Biochemist: The target is a MerR HTH family regulatory protein from Actinomycetes.

Target sequence: MIRIAGHQYGTAAQIADRLGDDVTPTMVRNWARRSGLARHRTTDNNGRPCVLYPLDQAARIEATTRQATRGRRRRVDVEAVAAA

Starting minibinder sequence: SSKKFLRQVKKYKNQLKKLLKKYKKASPKEKKKLKKEFRKIIKKLIKLFKDENAVLYDMFKKMYDEVPEIEDPDEIQFVMSFIIGLLAEILANN

A model of the two together, with the target as the first chain:
């Protein structure tokens, strides 16, 4: 992780590790493809290409994804069930 | 105009790439001097982005203030690379 202008950035692996045991680097890269997670192409200090992601945005997307997953698994149409 | 803006983005990206190459090879004493040159380029980026992109304008202002406080030369090198990447992305998307 590196702090730039008050914000934390990391590789997909670093972001996944920070967000929790159930978050994988593949999920983080997928959020960049499908959920608008900003992707910053740069070079590490060894001159190798790398991609960094903003932690704050990733955390917000992860929270939204988890909430939607819980809603689909647990959410029943309460009004429809109650009317039945 | 968009053409003038993009020419300036390319100009500063190229200046930063040259500065980064010098920085990687520089002695610790020269790195302190090149850090001051880096900060001058950040100031030009602030001016360039002021009316173009509020998010990047704010980021460059914060970098301008934060860079003098960074003692680790590897961290300075990484910040240079990060800005180069931001500018390259702007050029690639236009």
């Amino acid at each position: 992780m590196i702090r730039i202008a008050g914000h934390q950035y990391g590789t997909a692996a670093q972001i996944a590790d920070r967000l929790g045991d159930d978050v994988t680097p593949t999920m983080v890269r997928n959020w960049a493809r499908r959920s608008g997670l900003a992707r910053h192409r740069t070079t590490d200090n060894n001159g190798r290409p790398c991609v960094l992601y903003p932690l704050d945005q990733a955390a917000r997307i992860e929270a939204t994804t988890r909430q939607a997953t819980r809603g689909r698994r647990r959410r029943v149409d309460v009004e429809a069930v109650a009317a039945a | 105009s968009s053409k003038k803006f993009l020419r300036q983005v390319k100009k500063y990206k190229n200046q930063l790439k040259k500065l980064l190459k010098k920085y990687k090879k520089a002695s610790p004493k020269e790195k302190k001097k090149l850090k001051k040159e880096f900060r001058k380029i950040i100031k030009k980026l602030i001016k360039l982005f002021k009316d173009e992109n509020a998010v990047l304008y704010d980021m460059f202002k914060k970098m301008y203030d934060e860079v003098p406080e960074i003692e680790d030369p590897d961290e300075i090198q990484f910040v240079m690379s990060f800005i180069i990447g931001l500018l390259a992305e702007i050029l690639a998307n236009n």

All structures and binding effects here are computed, not measured.

The first mutation is D74I, in binder helix 4, where the backbone of D74 hydrogen-bonds to target N45. Should I worry about binding?

Structural biologist: Yes, it is predicted to worsen greatly, and no reliable complex emerges. Since the bond uses the backbone, the contacts don't directly explain this. The starting design remains our reference, the best design so far.

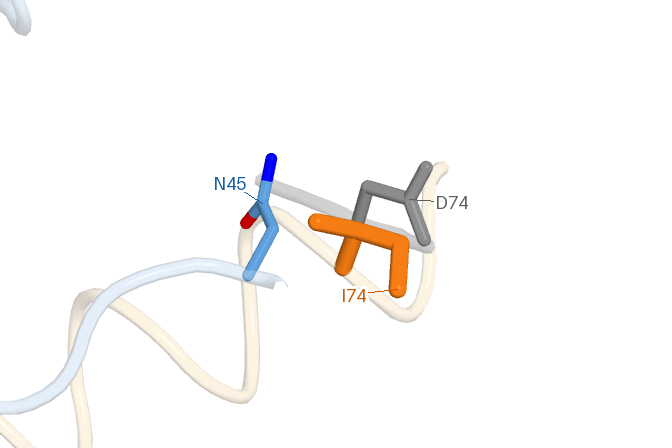
D74I beside target N45, with the old side chain in gray, the new one in orange and target residues in blue. Here and below, any dashes link polar atoms that lie close in one sampled model; the text goes by what most predictions agree on, which may be fewer bonds.

Biochemist: In the same helix, F78 rests against target I2, I4, D44 and L52. Does F78M leave binding unchanged?

Structural biologist: No, predicted binding goes up. Methionine keeps target I2 and D44, leaves I4 and L52, and reaches N45. Binder Q77 gains a hydrogen bond to target N45, while binder S81 loses touch with target T43. A flexible chain may fit here more easily than a rigid ring. This variant becomes the reference.

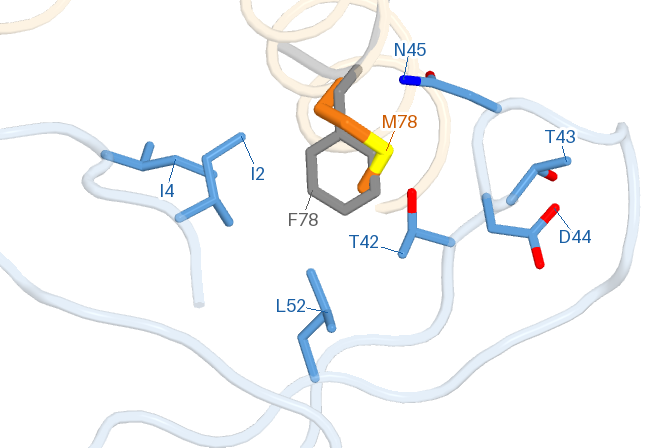
F78M with target I2, I4, T42, T43, D44, N45 and L52.

Biochemist: A turn along, F82 contacts target I4, Y9, H40 and L52, and its backbone hydrogen-bonds to T42. Which direction does affinity move with F82L?

Structural biologist: Sharply downward in the prediction, with no convincing placement of the binder. Leucine probably cannot span those strand residues as the ring does.

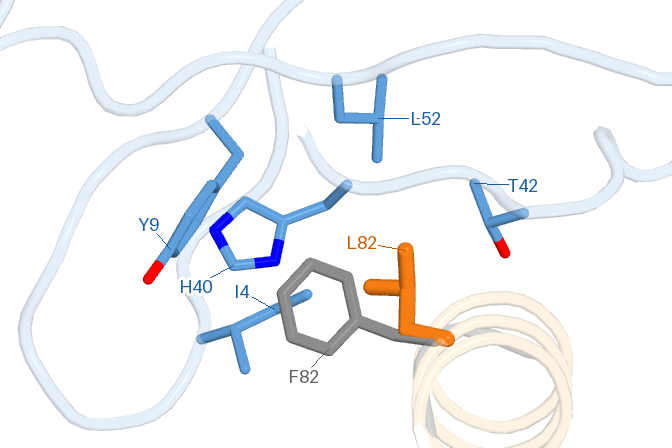
F82L laid onto the reference's pose, with target I4, Y9, H40, T42 and L52.

Biochemist: In binder helix 3, E66 touches target A5 and hydrogen-bonds to the backbone of A5 and G6. Is E66M expected to enhance or reduce affinity?

Structural biologist: It is expected to reduce it greatly, and the bound arrangement becomes uncertain. Methionine lacks the carboxylate that likely anchors this target loop.

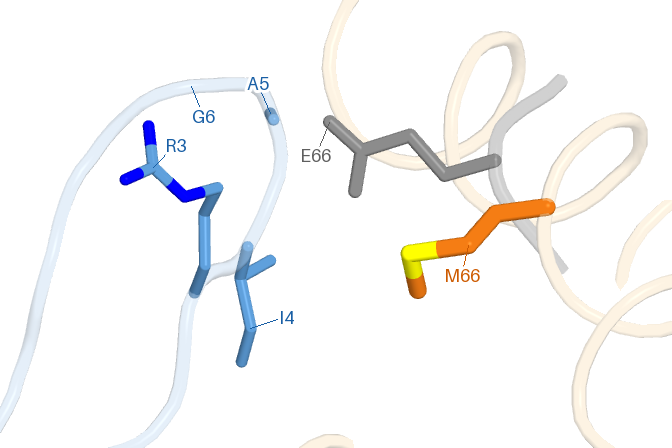
E66M with target R3, I4, A5 and G6.

Biochemist: Q77, in binder helix 4, lies against target N45 and hydrogen-bonds to it. How does Q77Y fare against the reference?

Structural biologist: It is predicted to fare far worse. Tyrosine contacts target D44 and N45 and bonds to the D44 backbone, but binder D74 loses its bond to N45. The bulky ring may disturb the fit around that loop.

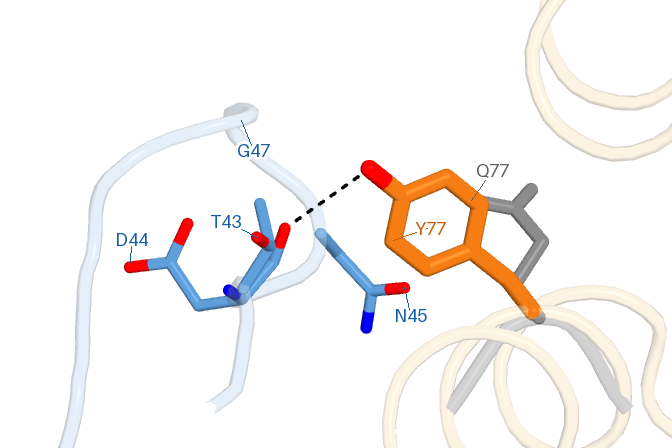
Q77Y with target T43, D44, N45 and G47.

Biochemist: Farther along helix 4, L86 only grazes target H40. Is binding lower or higher after L86F?

Structural biologist: Much lower, as modelled. Phenylalanine does settle against target H40, so the contacts don't explain the loss.

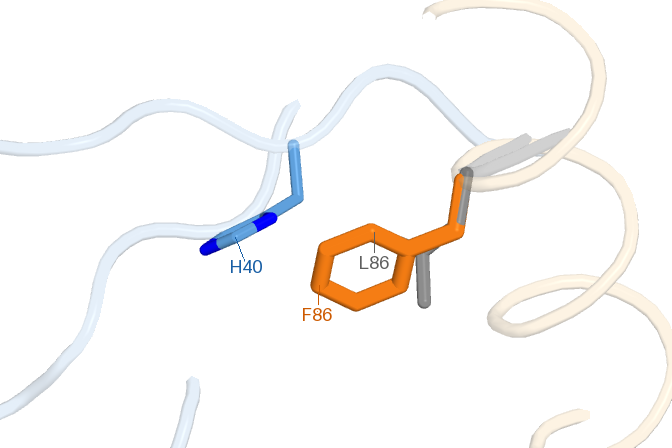
L86F beside target H40.

Biochemist: L86Y puts tyrosine in place of that same lightly touching leucine. Should I be concerned for binding?

Structural biologist: Yes, it is predicted to fall steeply. Tyrosine also lies against target H40. Both rings add contact yet do badly, suggesting that aromatic bulk is poorly accommodated here.

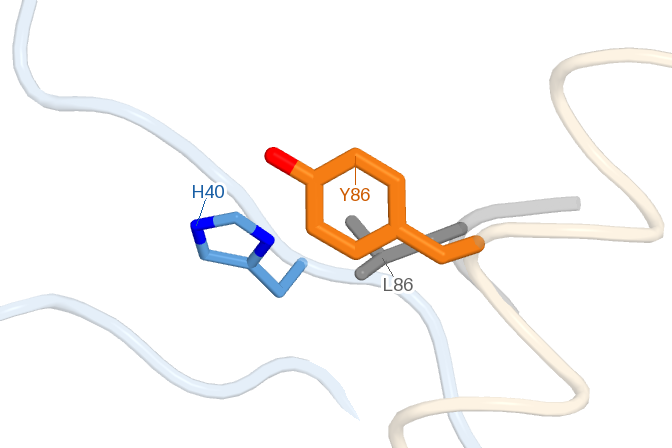
L86Y beside target H40.

Biochemist: Back at binder D74, with its backbone bond to target N45, does D74N leave binding unchanged?

Structural biologist: Yes, essentially unchanged in the prediction, and the bond persists. The charge seems dispensable. Taken with isoleucine, this suggests that a small polar side chain suits this spot near the start of the helix. The reference keeps D74.

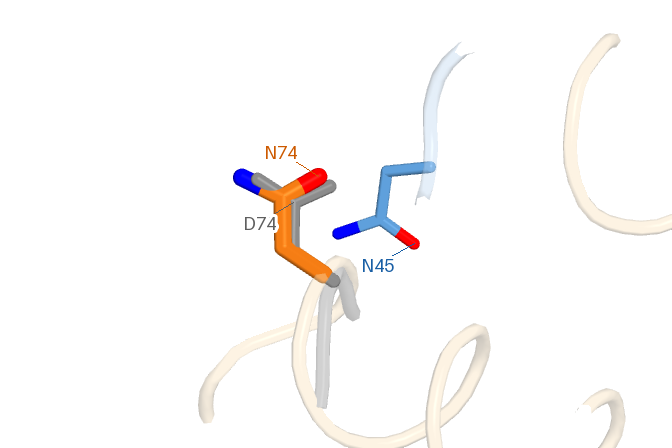
D74N beside target N45.

Biochemist: K62, in binder helix 3, leans on target A5. Which way does affinity move with K62L?

Structural biologist: Downward, by the computation. Leucine still touches target A5, so the contacts offer no clear reason. K62 stays.

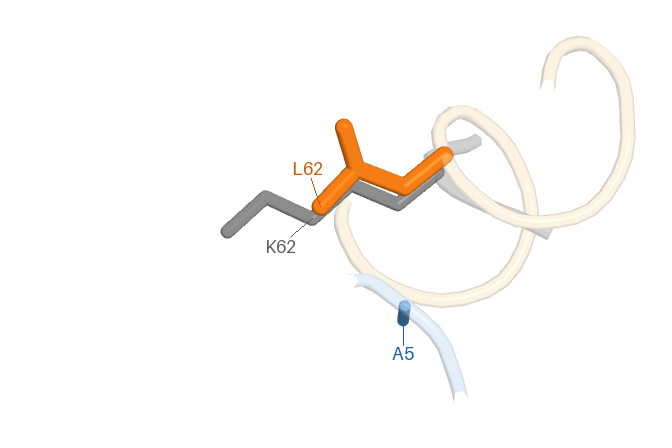
K62L beside target A5.

Biochemist: S81, in binder helix 4, hydrogen-bonds through its backbone to target T42. Is S81L expected to be affinity-enhancing or affinity-reducing?

Structural biologist: Strongly reducing is the expectation, and there is no trustworthy bound structure. A larger, greasy side chain may fit poorly against this polar stretch of target strand.

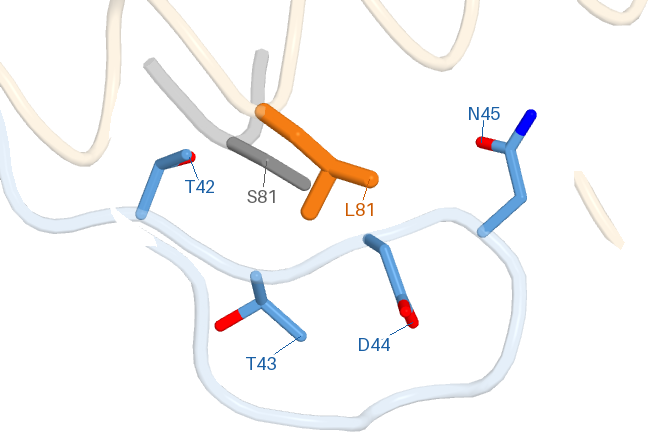
S81L with target T42, T43, D44 and N45.

Biochemist: S81N replaces the same serine, the one bonded to target T42. Briefly, how does it compare with the reference?

Structural biologist: It fares better in the prediction. Asparagine keeps the T42 bond, touches target T43 and hydrogen-bonds to its backbone. Binder Q77 loses its bond to target N45, and binder M78 loses target D44 and N45. The short amide's pairing with the strand may outweigh those losses. The reference is now F78M+S81N.

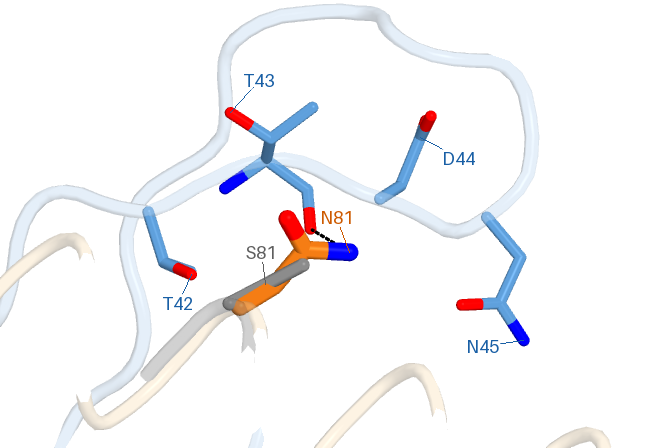
S81N with target T42, T43, D44 and N45.

Biochemist: With binder N81 engaging target T42 and T43, is binding lower or higher after N81K?

Structural biologist: It is predicted to be far lower, and the binder cannot be placed with confidence. Lysine is probably too long, or its charge unwelcome, where serine and asparagine fit.

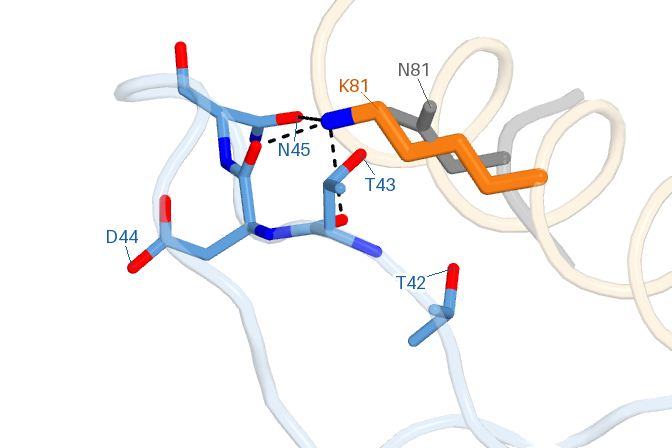
N81K with target T42, T43, D44 and N45.

Biochemist: E75, early in binder helix 4, just brushes target I2. Should I worry about what E75H does to binding?

Structural biologist: No, it is predicted to enhance it. Histidine lies against target I2 and R3 and hydrogen-bonds to the R3 backbone. Binder M78 regains target D44 and N45, and binder M63 shifts from target I4 to A5. The ring plausibly helps by offering this strand both a flat surface and a bonding partner. E75H joins the reference.

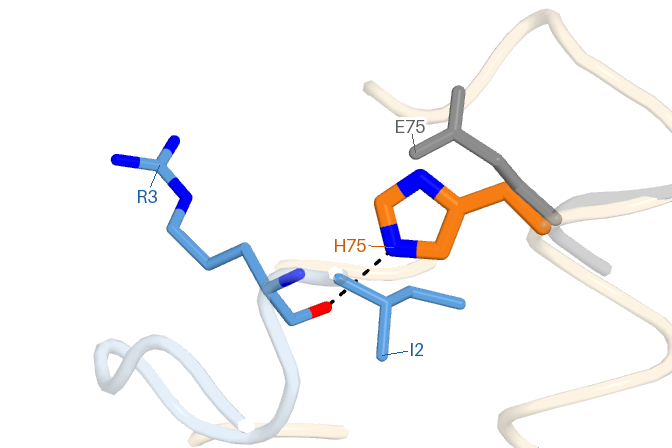
E75H with target I2 and R3.

Biochemist: In that background, N81S restores serine where asparagine bonds to target T42 and T43. Is binding unchanged?

Structural biologist: Yes, about the same as modelled. Only the backbone bond to target T42 remains. Asparagine's earlier advantage seems to depend on context, perhaps mattering less with binder H75 present. The reference retains N81.

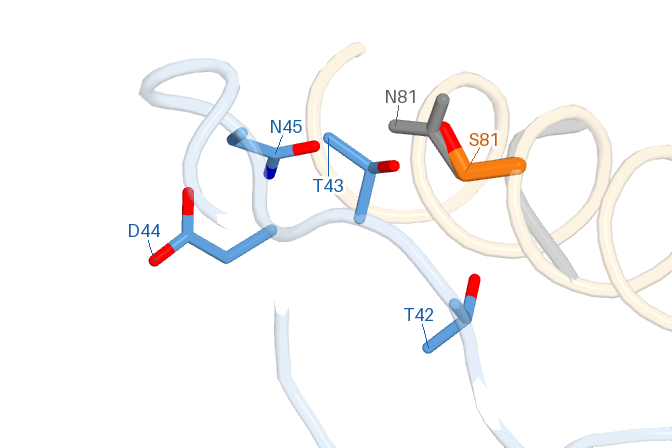
N81S with target T42, T43, D44 and N45.

Biochemist: Binder M78 touches target I2, D44 and N45. Where does affinity go with M78A?

Structural biologist: Predicted affinity roughly stays put. Alanine touches only target I2, and binder N81 loses its bond to the target T43 backbone. The earlier gain may therefore owe more to removing phenylalanine than to adding methionine, though the backgrounds differ. M78 is kept.

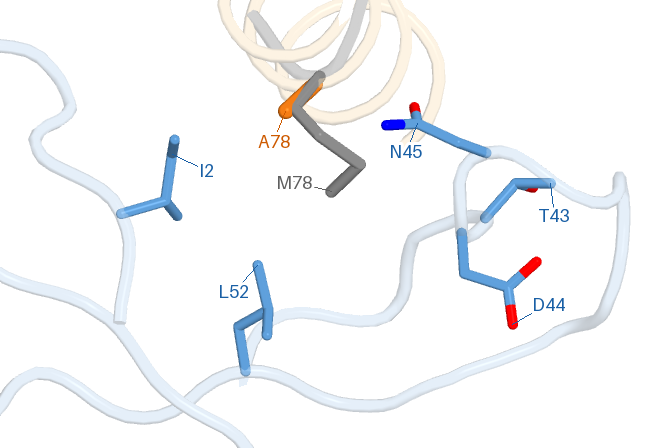
M78A with target I2, T43, D44, N45 and L52.

Biochemist: Returning to binder K62, which rests on target A5, is K62Y expected to enhance or reduce affinity?

Structural biologist: It is expected to do neither. Tyrosine covers target A5 and G6 without clear benefit, so K62 remains. The contacts leave it unclear why tyrosine is tolerated when leucine is not.

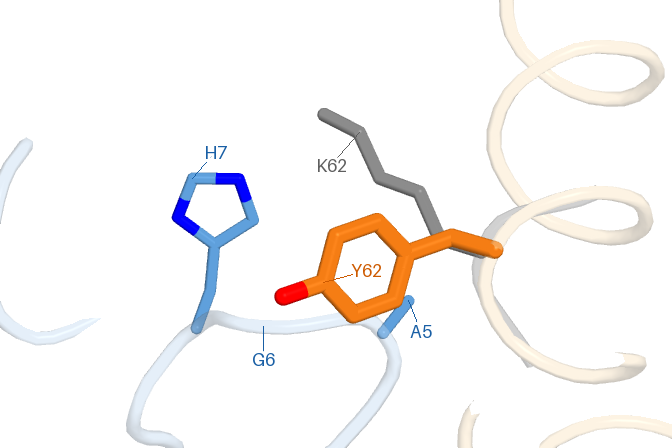
K62Y with target A5, G6 and H7.

Biochemist: Its helix 3 neighbour M63 also touches target A5. How does M63I fare against the reference?

Structural biologist: About equally, in the prediction. Isoleucine contacts target I4 and A5, binder Q77 gains a bond to the target N45 backbone, and binder F82 loses target L52. Either hydrophobic side chain seems adequate, and M63 stays.

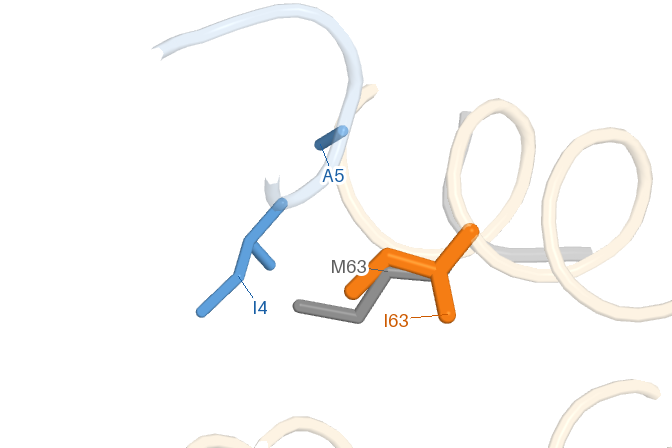
M63I with target I4 and A5.

Biochemist: Late in binder helix 4, E89 forms a salt bridge with target R41. Is binding lower or higher after E89D?

Structural biologist: Neither; computed binding is essentially the same. Aspartate preserves the bridge, suggesting that charge matters more than reach. The reference keeps E89.

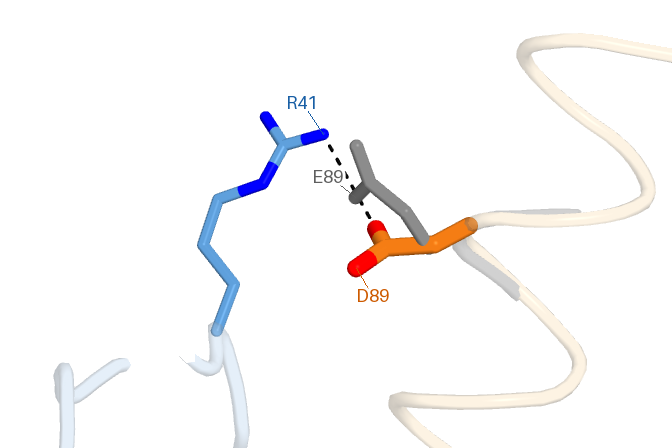
E89D beside target R41.

Biochemist: F82S replaces the binder ring that contacts target I4, Y9, H40 and L52. Is there cause for worry?

Structural biologist: Yes, binding is predicted to worsen greatly. Serine keeps the backbone bond to target T42 but none of the packing. Binder H75 also loses target I2, and binder E89 loses its bridge to target R41. Together with leucine, this points to the ring as an anchor for the wider interface.

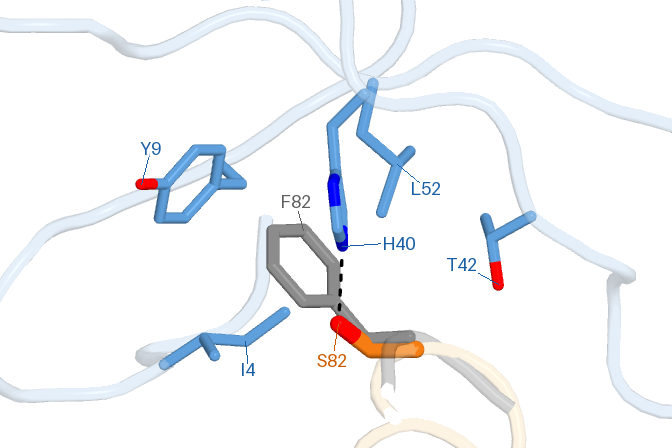
F82S with target I4, Y9, H40, T42 and L52.

Biochemist: Which design comes out best overall?

Structural biologist: E75H+F78M+S81N. It is predicted to bind far better than the starting design, and its interface is modelled with confidence.

Final sequence: SSKKFLRQVKKYKNQLKKLLKKYKKASPKEKKKLKKEFRKIIKKLIKLFKDENAVLYDMFKKMYDEVPEIEDPDHIQMVMNFIIGLLAEILANN

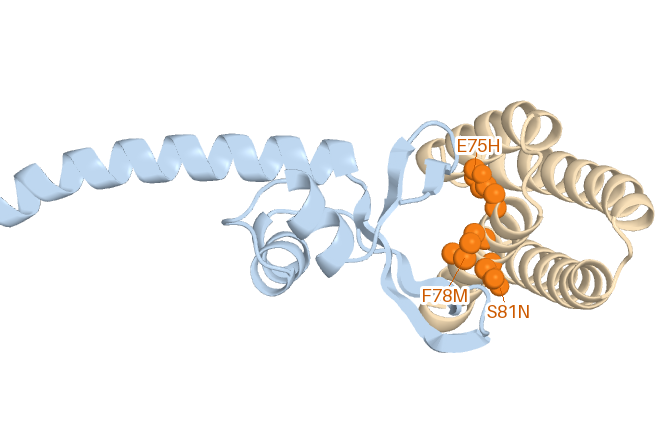
The whole final complex, with the target in pale blue, the binder in pale orange and the side chains of E75H+F78M+S81N as orange spheres.

Biochemist: So what does this target want from a binder?

Structural biologist: The predictions favor a hydrophobic anchor surrounded by polar contacts, many of them to the target's backbone. Binder position 82 wants phenylalanine against target I4, Y9, H40 and L52. Glutamate at binder 66 holds the target's A5 and G6 loop and, in the final design, forms a salt bridge with target R3. Histidine at binder 75 engages target I2 and R3.

Along target T42 to N45, the predictions favor modestly sized polar binder residues: aspartate or asparagine at 74, glutamine at 77, and asparagine or serine at 81. The binder also has latitude for methionine or alanine at 78, methionine or isoleucine at 63, lysine or tyrosine at 62, and either acid at 89, opposite target R41.

They disfavor shrinking binder F82, the aromatic rings tried at 77, 78 and 86, methionine at 66, isoleucine at 74, leucine at 62 or 81, and lysine at 81. As position 86 shows, more contact does not by itself mean better predicted binding.